# Editing a minibinder against an F420-dependent oxidoreductase

This site asks a binder to cover a patch of aliphatic and aromatic side chains while also satisfying the arginines, lysine and exposed backbone beside it. Burying nonpolar surface is generally favorable, but polar groups stripped of water need new partners. The target is a TIGR03618 family F420-dependent PPOX class oxidoreductase from Actinomycetota, and the binder is a 92-residue minibinder. All structures and binding effects here are computed, not measured.

Target sequence: MEKLTERQAAFLHEEPNVAVVVALRDDGTPQQTVVWVDSDGEHVVLNLNNFRAKLEHMRRDPRVSVLTIDRTNPFRWLGVEGKVVEITTDGAYDHIVNQARIYLGRDTYALGEGEERILVKIRPDRVEARSIE

Starting binder: GEDVDEGEFEAALKALFGVIYRIIKRQMRDSDVDPSAIEYMLEQFKNRILRALKANGASGEQYQRAARVLSRLIRRLLRRVARRERRERRRR

Predicted structure:
């Protein structure tokens, strides 16, 4: 099983690039959607609200892929195949506030009515990178 | 003068942003895209508008007024997204 290097984890954690996550629908077809992305060093981390259909897909089938391309340099990208190993509300609001600093340049994140934030942690199985070693 | 031009300026910004929001909303219809990513896209678009204004000679005051107007519009649109998500449960 391949792991993220420190530089790869830092790419996900520190740089505000929107990623594409792929989850598997009931019929096995891929659902591809854009997401904010992060890493805690070991995992690829997503923060999603409770209304996302992809959460149901991930709970049923934990196989996912995440592709992140540097928004300023298309030769820099990181592809991760892995499995969801945790889905939790624990720390999810504080996490999205921190992501708002990175992506939006703000110290706050406003929740909509009925919105709950959820952390998804993905353990990498295969990592492919260009210009991020 | 300046007051009339500023009213027309604000109206033009609202119209331009409204067109682009409708395009983005149509592209995201029935998608499973999280509001965080939608907000980021709208903010990136706001920044493009502001850079274009500065490149075309907008004063510091015009720039700040445009930033405030566009920020208000983004907040309003995100509230609409939140209300829609509560009402709508069909993603498929």
């Amino acid at each position: 099983m391949e792991k993220l290097t420190e530089r790869q984890a830092a790419f996900l954690h520190e740089e505000p690039n929107v990623a594409v996550v792929v989850a598997l629908r009931d019929d096995g077809t891929p659902q591809q959607t854009v997401v904010w992305v992060d890493s805690d060093g070991e995992h690829v981390v997503l923060n999603l609200n409770n209304f996302r259909a992809k959460l149901e897909h991930m709970r049923r089938d934990p196989r996912v892929s995440v592709l992140t391309i540097d928004r300023t340099n298309p030769f820099r990208w990181l592809g991760v195949e892995g499995k969801v190993v945790e889905i939790t509300t624990d720390g999810a609001y504080d996490h999205i506030v921190n992501q708002a600093r990175i992506y939006l340049g703000r110290d706050t994140y406003a929740l909509g009515e009925g919105e709950e934030r959820i952390l998804v942690k993905i353990r990498p199985d295969r990592v492919e990178a260009r210009s991020i070693e | 003068g300046e007051d009339v031009d500023e009213g027309e300026f604000e109206a033009a910004l609202k119209a331009l942003f409204g067109v682009i929001y409708r395009i983005i909303k149509r592209q995201m219809r029935d998608s499973d895209v999280d509001p965080s990513a939608i907000e980021y896209m709208l903010e990136q678009f706001k920044n493009r508008i502001l850079r274009a204004l500065k490149a075309n000679g907008a004063s510091g005051e015009q720039y700040q007024r445009a930033a405030r107007v566009l920020s208000r519009l983004i907040r309003r649109l995100l509230r609409r997204v939140a209300r829609r998500e509560r009402r709508e449960r069909r993603r498929r």

At the start, binder loop residues D32 and D34 form salt bridges with target R52, K54 and R117. On binder helix 2, A37 and Y40 meet the nonpolar patch, while E39 and E43 pair with target R106. Helix 3 lies alongside target F51 and E113.

## Trial 1: P35Y, M41Y

If P35Y and M41Y were made, predicted binding would be severely compromised. Binder P35 originally grazes target N49, R52, Y109 and E115, and binder M41 grazes target V34. The variant cannot be placed reliably. Two bulky rings may not fit, or proline may help shape the start of helix 2.

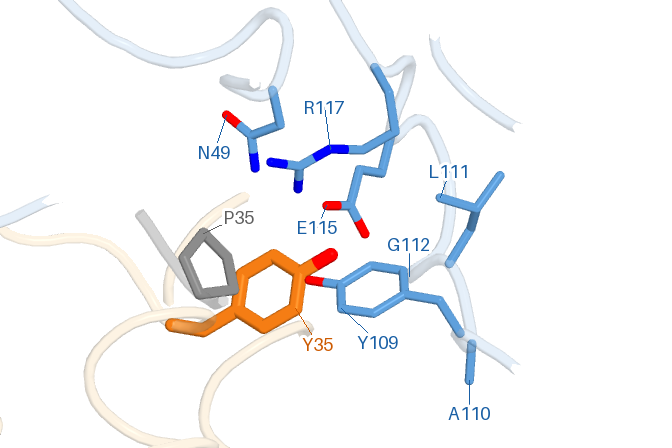
P35Y overlaid on the earlier pose near target N49, Y109 and E115, with the old side chain gray, the new one orange and target residues blue. Throughout, dashed lines are the polar contacts of just the one model drawn; the text counts only contacts that most of the models share.

## Trial 2: A37H, E39K, Y40Q

A37H, E39K and Y40Q vs. the running best: a large predicted advantage to the running best. Beforehand, binder A37 rests against target V34, and binder Y40 against target V18, W36, Y103 and L104. No dependable binding geometry emerges afterward. Polar replacements plausibly suit this patch poorly, and E39K reverses the charge facing target R106, but these effects cannot be separated.

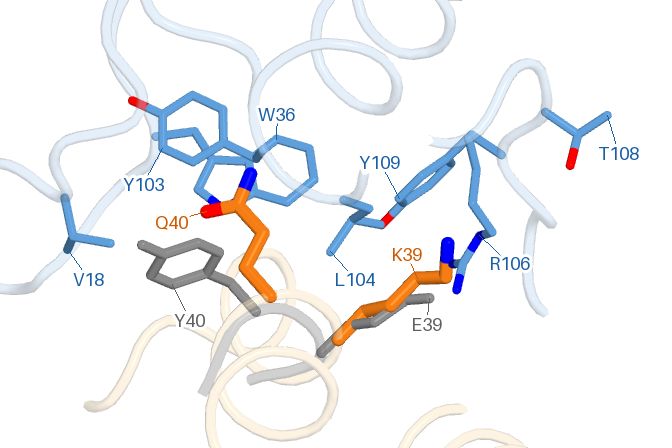
Y40Q and E39K overlaid on the earlier pose near target W36, Y103, L104 and R106.

## Trial 3: D34E, A37S, E85D

Re: D34E, A37S and E85D, the variant is predicted to bind much like the running best. Both binder acids keep their salt bridges despite changing length, suggesting that charge matters more than exact reach. Binder S37 adds a hydrogen bond to the target V34 backbone, while binder V33 and S36 lose interactions with target V34 and Y109, respectively.

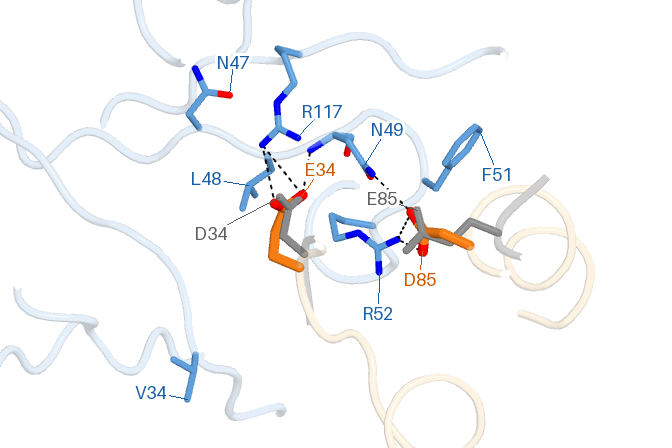
D34E and E85D with target N49, F51, R52 and R117.

## Trial 4: E85N, R86Y, R91N

If E85N, R86Y and R91N were made, modelled binding would be essentially untouched. Binder N85 trades a salt bridge with target R52 for a hydrogen bond. Binder Y86 lies against target E113 and G114 without arginine's salt bridge, and binder position 91 remains unengaged. Neither lost ion pair appears indispensable.

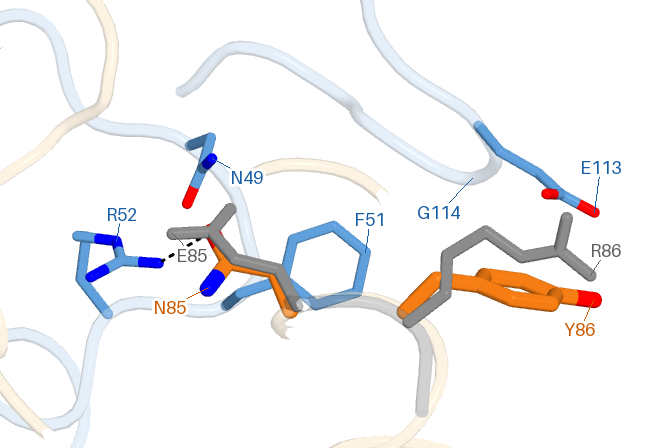
E85N and R86Y with target F51, R52, E113 and G114.

## Trial 5: A37S, R92K

A37S and R92K vs. the running best: a tie in computed binding. Binder S37 exchanges alanine's packing against target V34 for a hydrogen bond to its backbone, while binder S36 loses its hydrogen bond to target W36. Binder position 92 has no stable partner either way. The new hydroxyl seems to bring no net benefit.

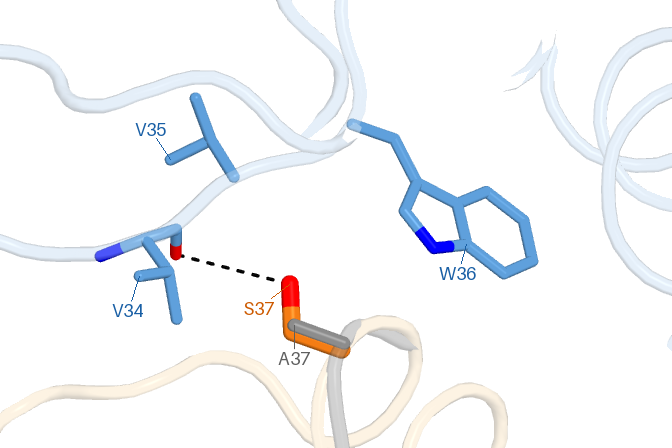
A37S with target V34, V35 and W36.

## Trial 6: D32S, Y40F, R86L

Re: D32S, Y40F and R86L, the variant is expected to bind far more loosely. Binder D32 originally pairs with target R52 and K54 and hydrogen-bonds to target Q31 and the A53 and K54 backbone. The variant's position on the target is uncertain. A short, neutral serine probably cannot sustain that network, although the binder also loses the Y40 hydroxyl and the R86 charge.

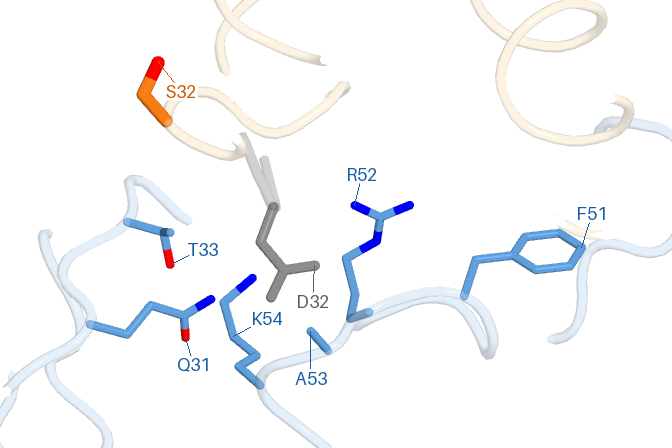
D32S overlaid on the earlier pose near target Q31, R52, A53 and K54.

## Trial 7: Y40V, E43L

If Y40V and E43L were made, predicted binding would be compromised. Binder V40 still reaches target Y103 and L104, but loses target V18, W36 and the hydrogen bond to the P16 backbone. Binder L43 keeps target L104 but cannot form a salt bridge with R106. Valine is plausibly too small to span the patch, though the lost charge may contribute.

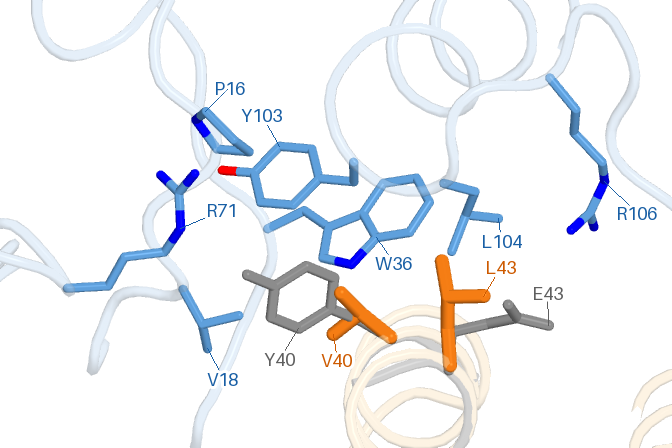
Y40V and E43L with target V18, W36, Y103, L104 and R106.

## Trial 8: A37M, A82R, E85D

A37M, A82R and E85D vs. the running best: predicted advantage to the variant, which replaces the starting design as the running best. Where alanine meets only target V34, binder M37 also reaches target V18, V35 and W36. Binder R82 keeps target G112 and adds packing and a hydrogen bond to the backbone at target A110. Binder D85 preserves glutamate's contacts. Flexible, nonpolar methionine and long-reaching arginine both offer plausible explanations, and neither is tested alone.

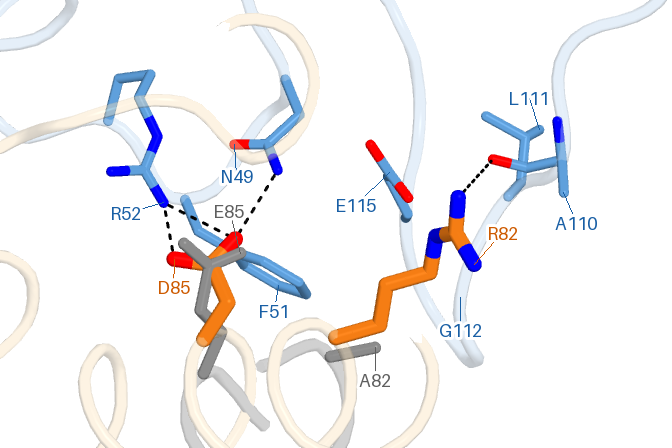
E85D and A82R with target N49, F51, R52, A110 and G112.

## Trial 9: E39K, R92F

Re: E39K and R92F, modelled binding is about that of the running best. Binder K39 keeps target L104 but loses the salt bridge to R106. Binder F92 removes a positive charge near target R52, and its backbone hydrogen-bonds to target R25 and H57, replacing arginine's bond to target F51. Elsewhere, like charges approach target R106 and R52, and some packing on target W36 and F51 lapses. Gains and losses may cancel.

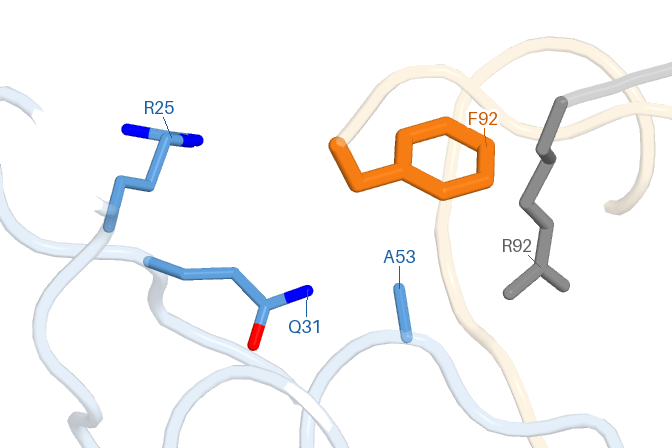
R92F near target R25, Q31 and A53, with the old binder overlaid on the new pose.

## Trial 10: V33I, R89Y

If V33I and R89Y were made, computed binding would be improved, so both are carried forward. Binder I33 keeps the backbone hydrogen bond to target R52, and binder Y89 sits against target F51 as arginine does. An aromatic partner may suit that phenylalanine better, but the unchanged contacts do not explain the gain.

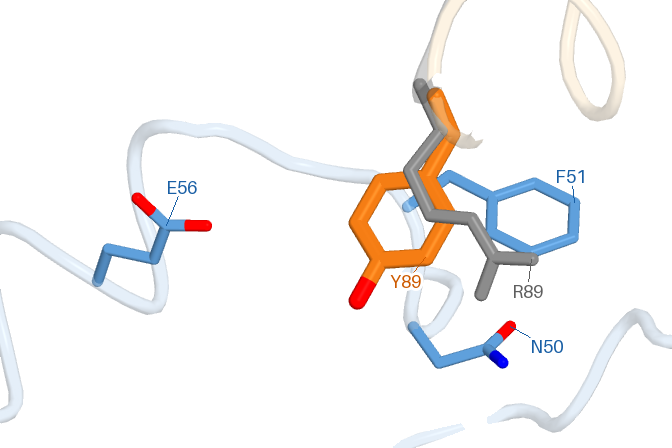
R89Y with target N50, F51 and E56.

## Trial 11: Q27I, E43V

Q27I and E43V vs. the running best: a predicted tie. Binder position 27 stays off the interface, and binder V43 retains target L104 without the salt bridge to R106. Among other shifts, binder Y89 moves from target F51 to A53, and binder D34 loses its salt bridge with target R52. The tolerated loss of the E43 charge suggests that Y40V is the costlier edit in trial 7.

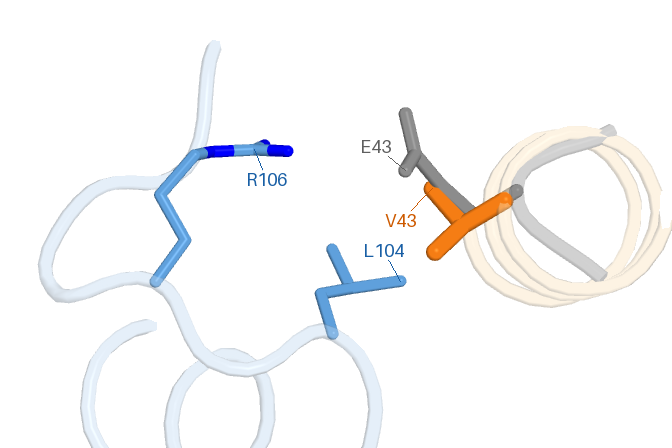
E43V with target L104 and R106.

## Trial 12: R48Q, A52E, G60D

Re: R48Q, A52E and G60D, the variant is expected to bind much like the running best. None of these binder positions engages the target consistently, before or after. Added negative charge away from the interface seems to offer little, even though binder R86 gains a salt bridge with target E113.

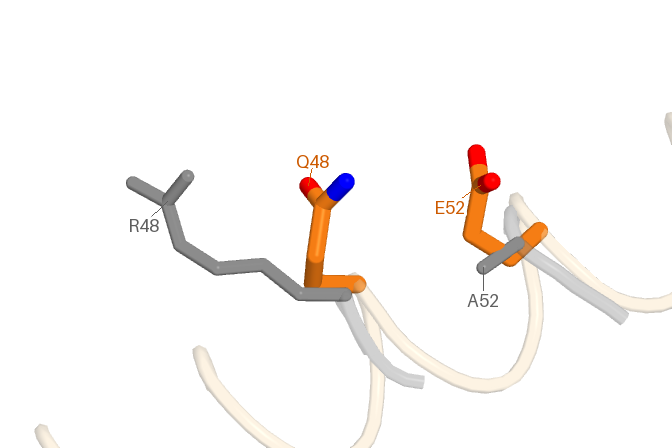
R48Q and A52E on the binder, with no target residue near enough to draw.

## Trial 13: S31P, D32A

If S31P and D32A were made, predicted binding would be heavily compromised. Binder A32 keeps only a backbone hydrogen bond to target K54. Binder position 31, previously brushing target T33, gains a backbone hydrogen bond to target R52 as binder I33 loses its own. Together with trial 6, this points to the D32 carboxylate, although proline may also distort the loop.

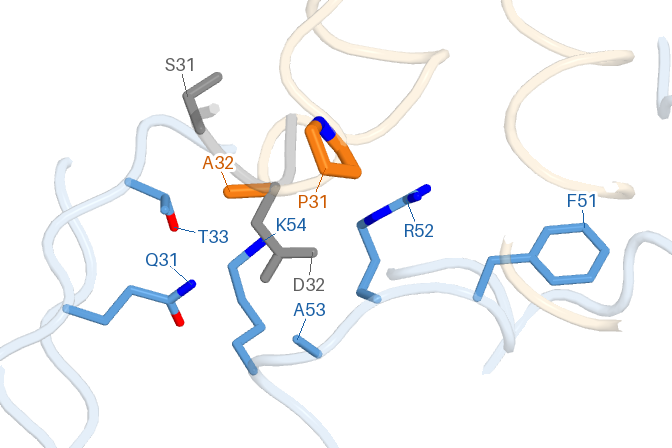
D32A and S31P with target Q31, R52, A53 and K54.

## Trial 14: R26K, N47R

R26K and N47R vs. the running best: a tie in modelled binding. Neither binder position starts with a lasting target contact, and afterward binder R47 only skims target L104, probably too lightly to matter.

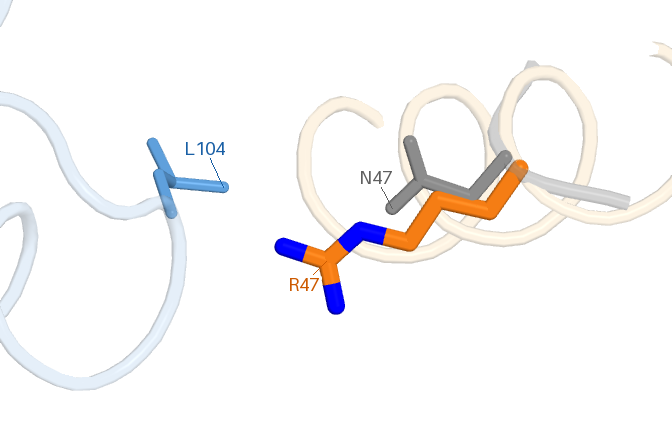
N47R with target L104.

## Trial 15: F9G, S31T, N47R

Re: F9G, S31T and N47R, predicted binding is about unchanged. Binder R47 now hydrogen-bonds to the target L104 backbone, binder T31 loses serine's faint contact with target T33, and binder position 9 stays unengaged. A peripheral hydrogen bond may do little more than replace one to water.

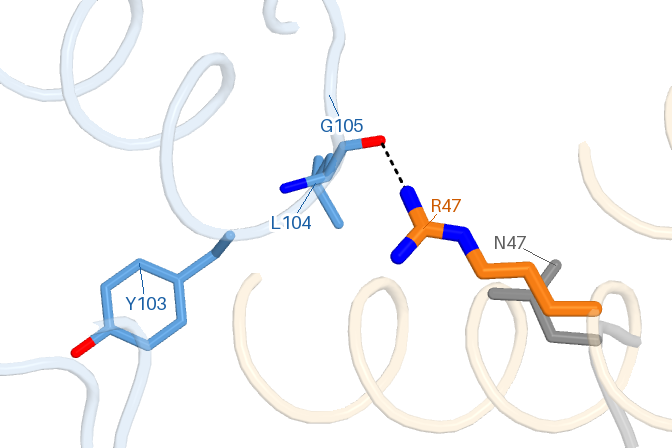
N47R with target Y103, L104 and G105.

## Trial 16: D34A, Y89Q

If D34A and Y89Q were made, computed binding would be severely compromised. Binder A34 still touches target R52, but loses the salt bridges to R52 and R117 and the hydrogen bond to the target N49 backbone. Binder D32 also releases target Q31, and binder M37 releases target W36. Since binder Q89 stays against target F51, the missing acid is the likelier cause, though the lost ring may matter too.

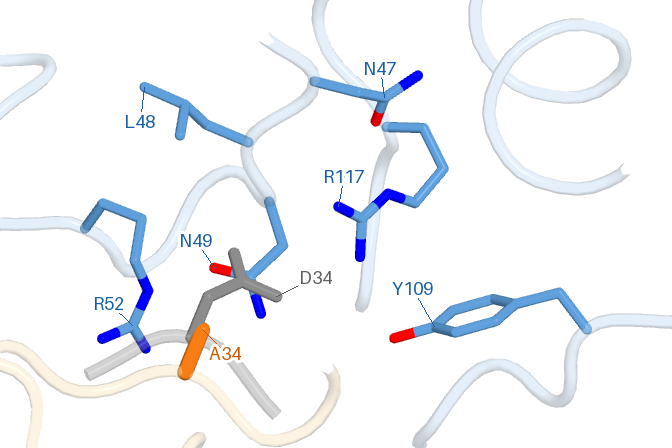
D34A with target N49, R52 and R117.

## The overall best design

The design from trial 10 is the overall best. It carries V33I, A37M, A82R, E85D and R89Y, has a confidently modelled interface, and is predicted to bind far better than the start.

Final binder: GEDVDEGEFEAALKALFGVIYRIIKRQMRDSDIDPSMIEYMLEQFKNRILRALKANGASGEQYQRAARVLSRLIRRLLRRVRRRDRREYRRR

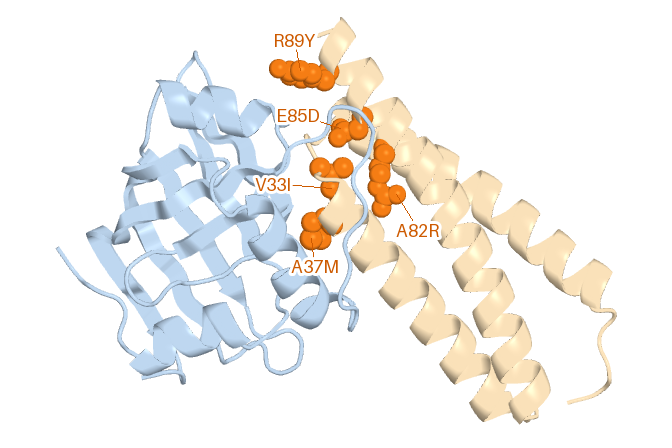
The final complex, with the target pale blue, the binder pale orange and side chains that differ from the start as orange spheres.

## What this target wants

The predictions favor carboxylates at binder positions 32 and 34, facing target R52, K54, R117 and nearby backbone. Aspartate suits both, and glutamate appears acceptable at 34. Over the target patch of V18, V34, W36, Y103 and L104, they favor large, mostly nonpolar side chains such as binder M37 and Y40. They also favor binder R82 reaching the target A110 backbone, and the combination of binder I33 with Y89, the latter beside target F51. Every trial combines edits, so these individual roles remain inferences.

Binder positions 39, 43, 85 and 86 appear more tolerant, and edits away from the interface bring no clear predicted gain. The predictions argue against neutralizing either loop acid, replacing binder Y40 with a small or polar nonaromatic residue, and placing tyrosines at binder positions 35 and 41 together.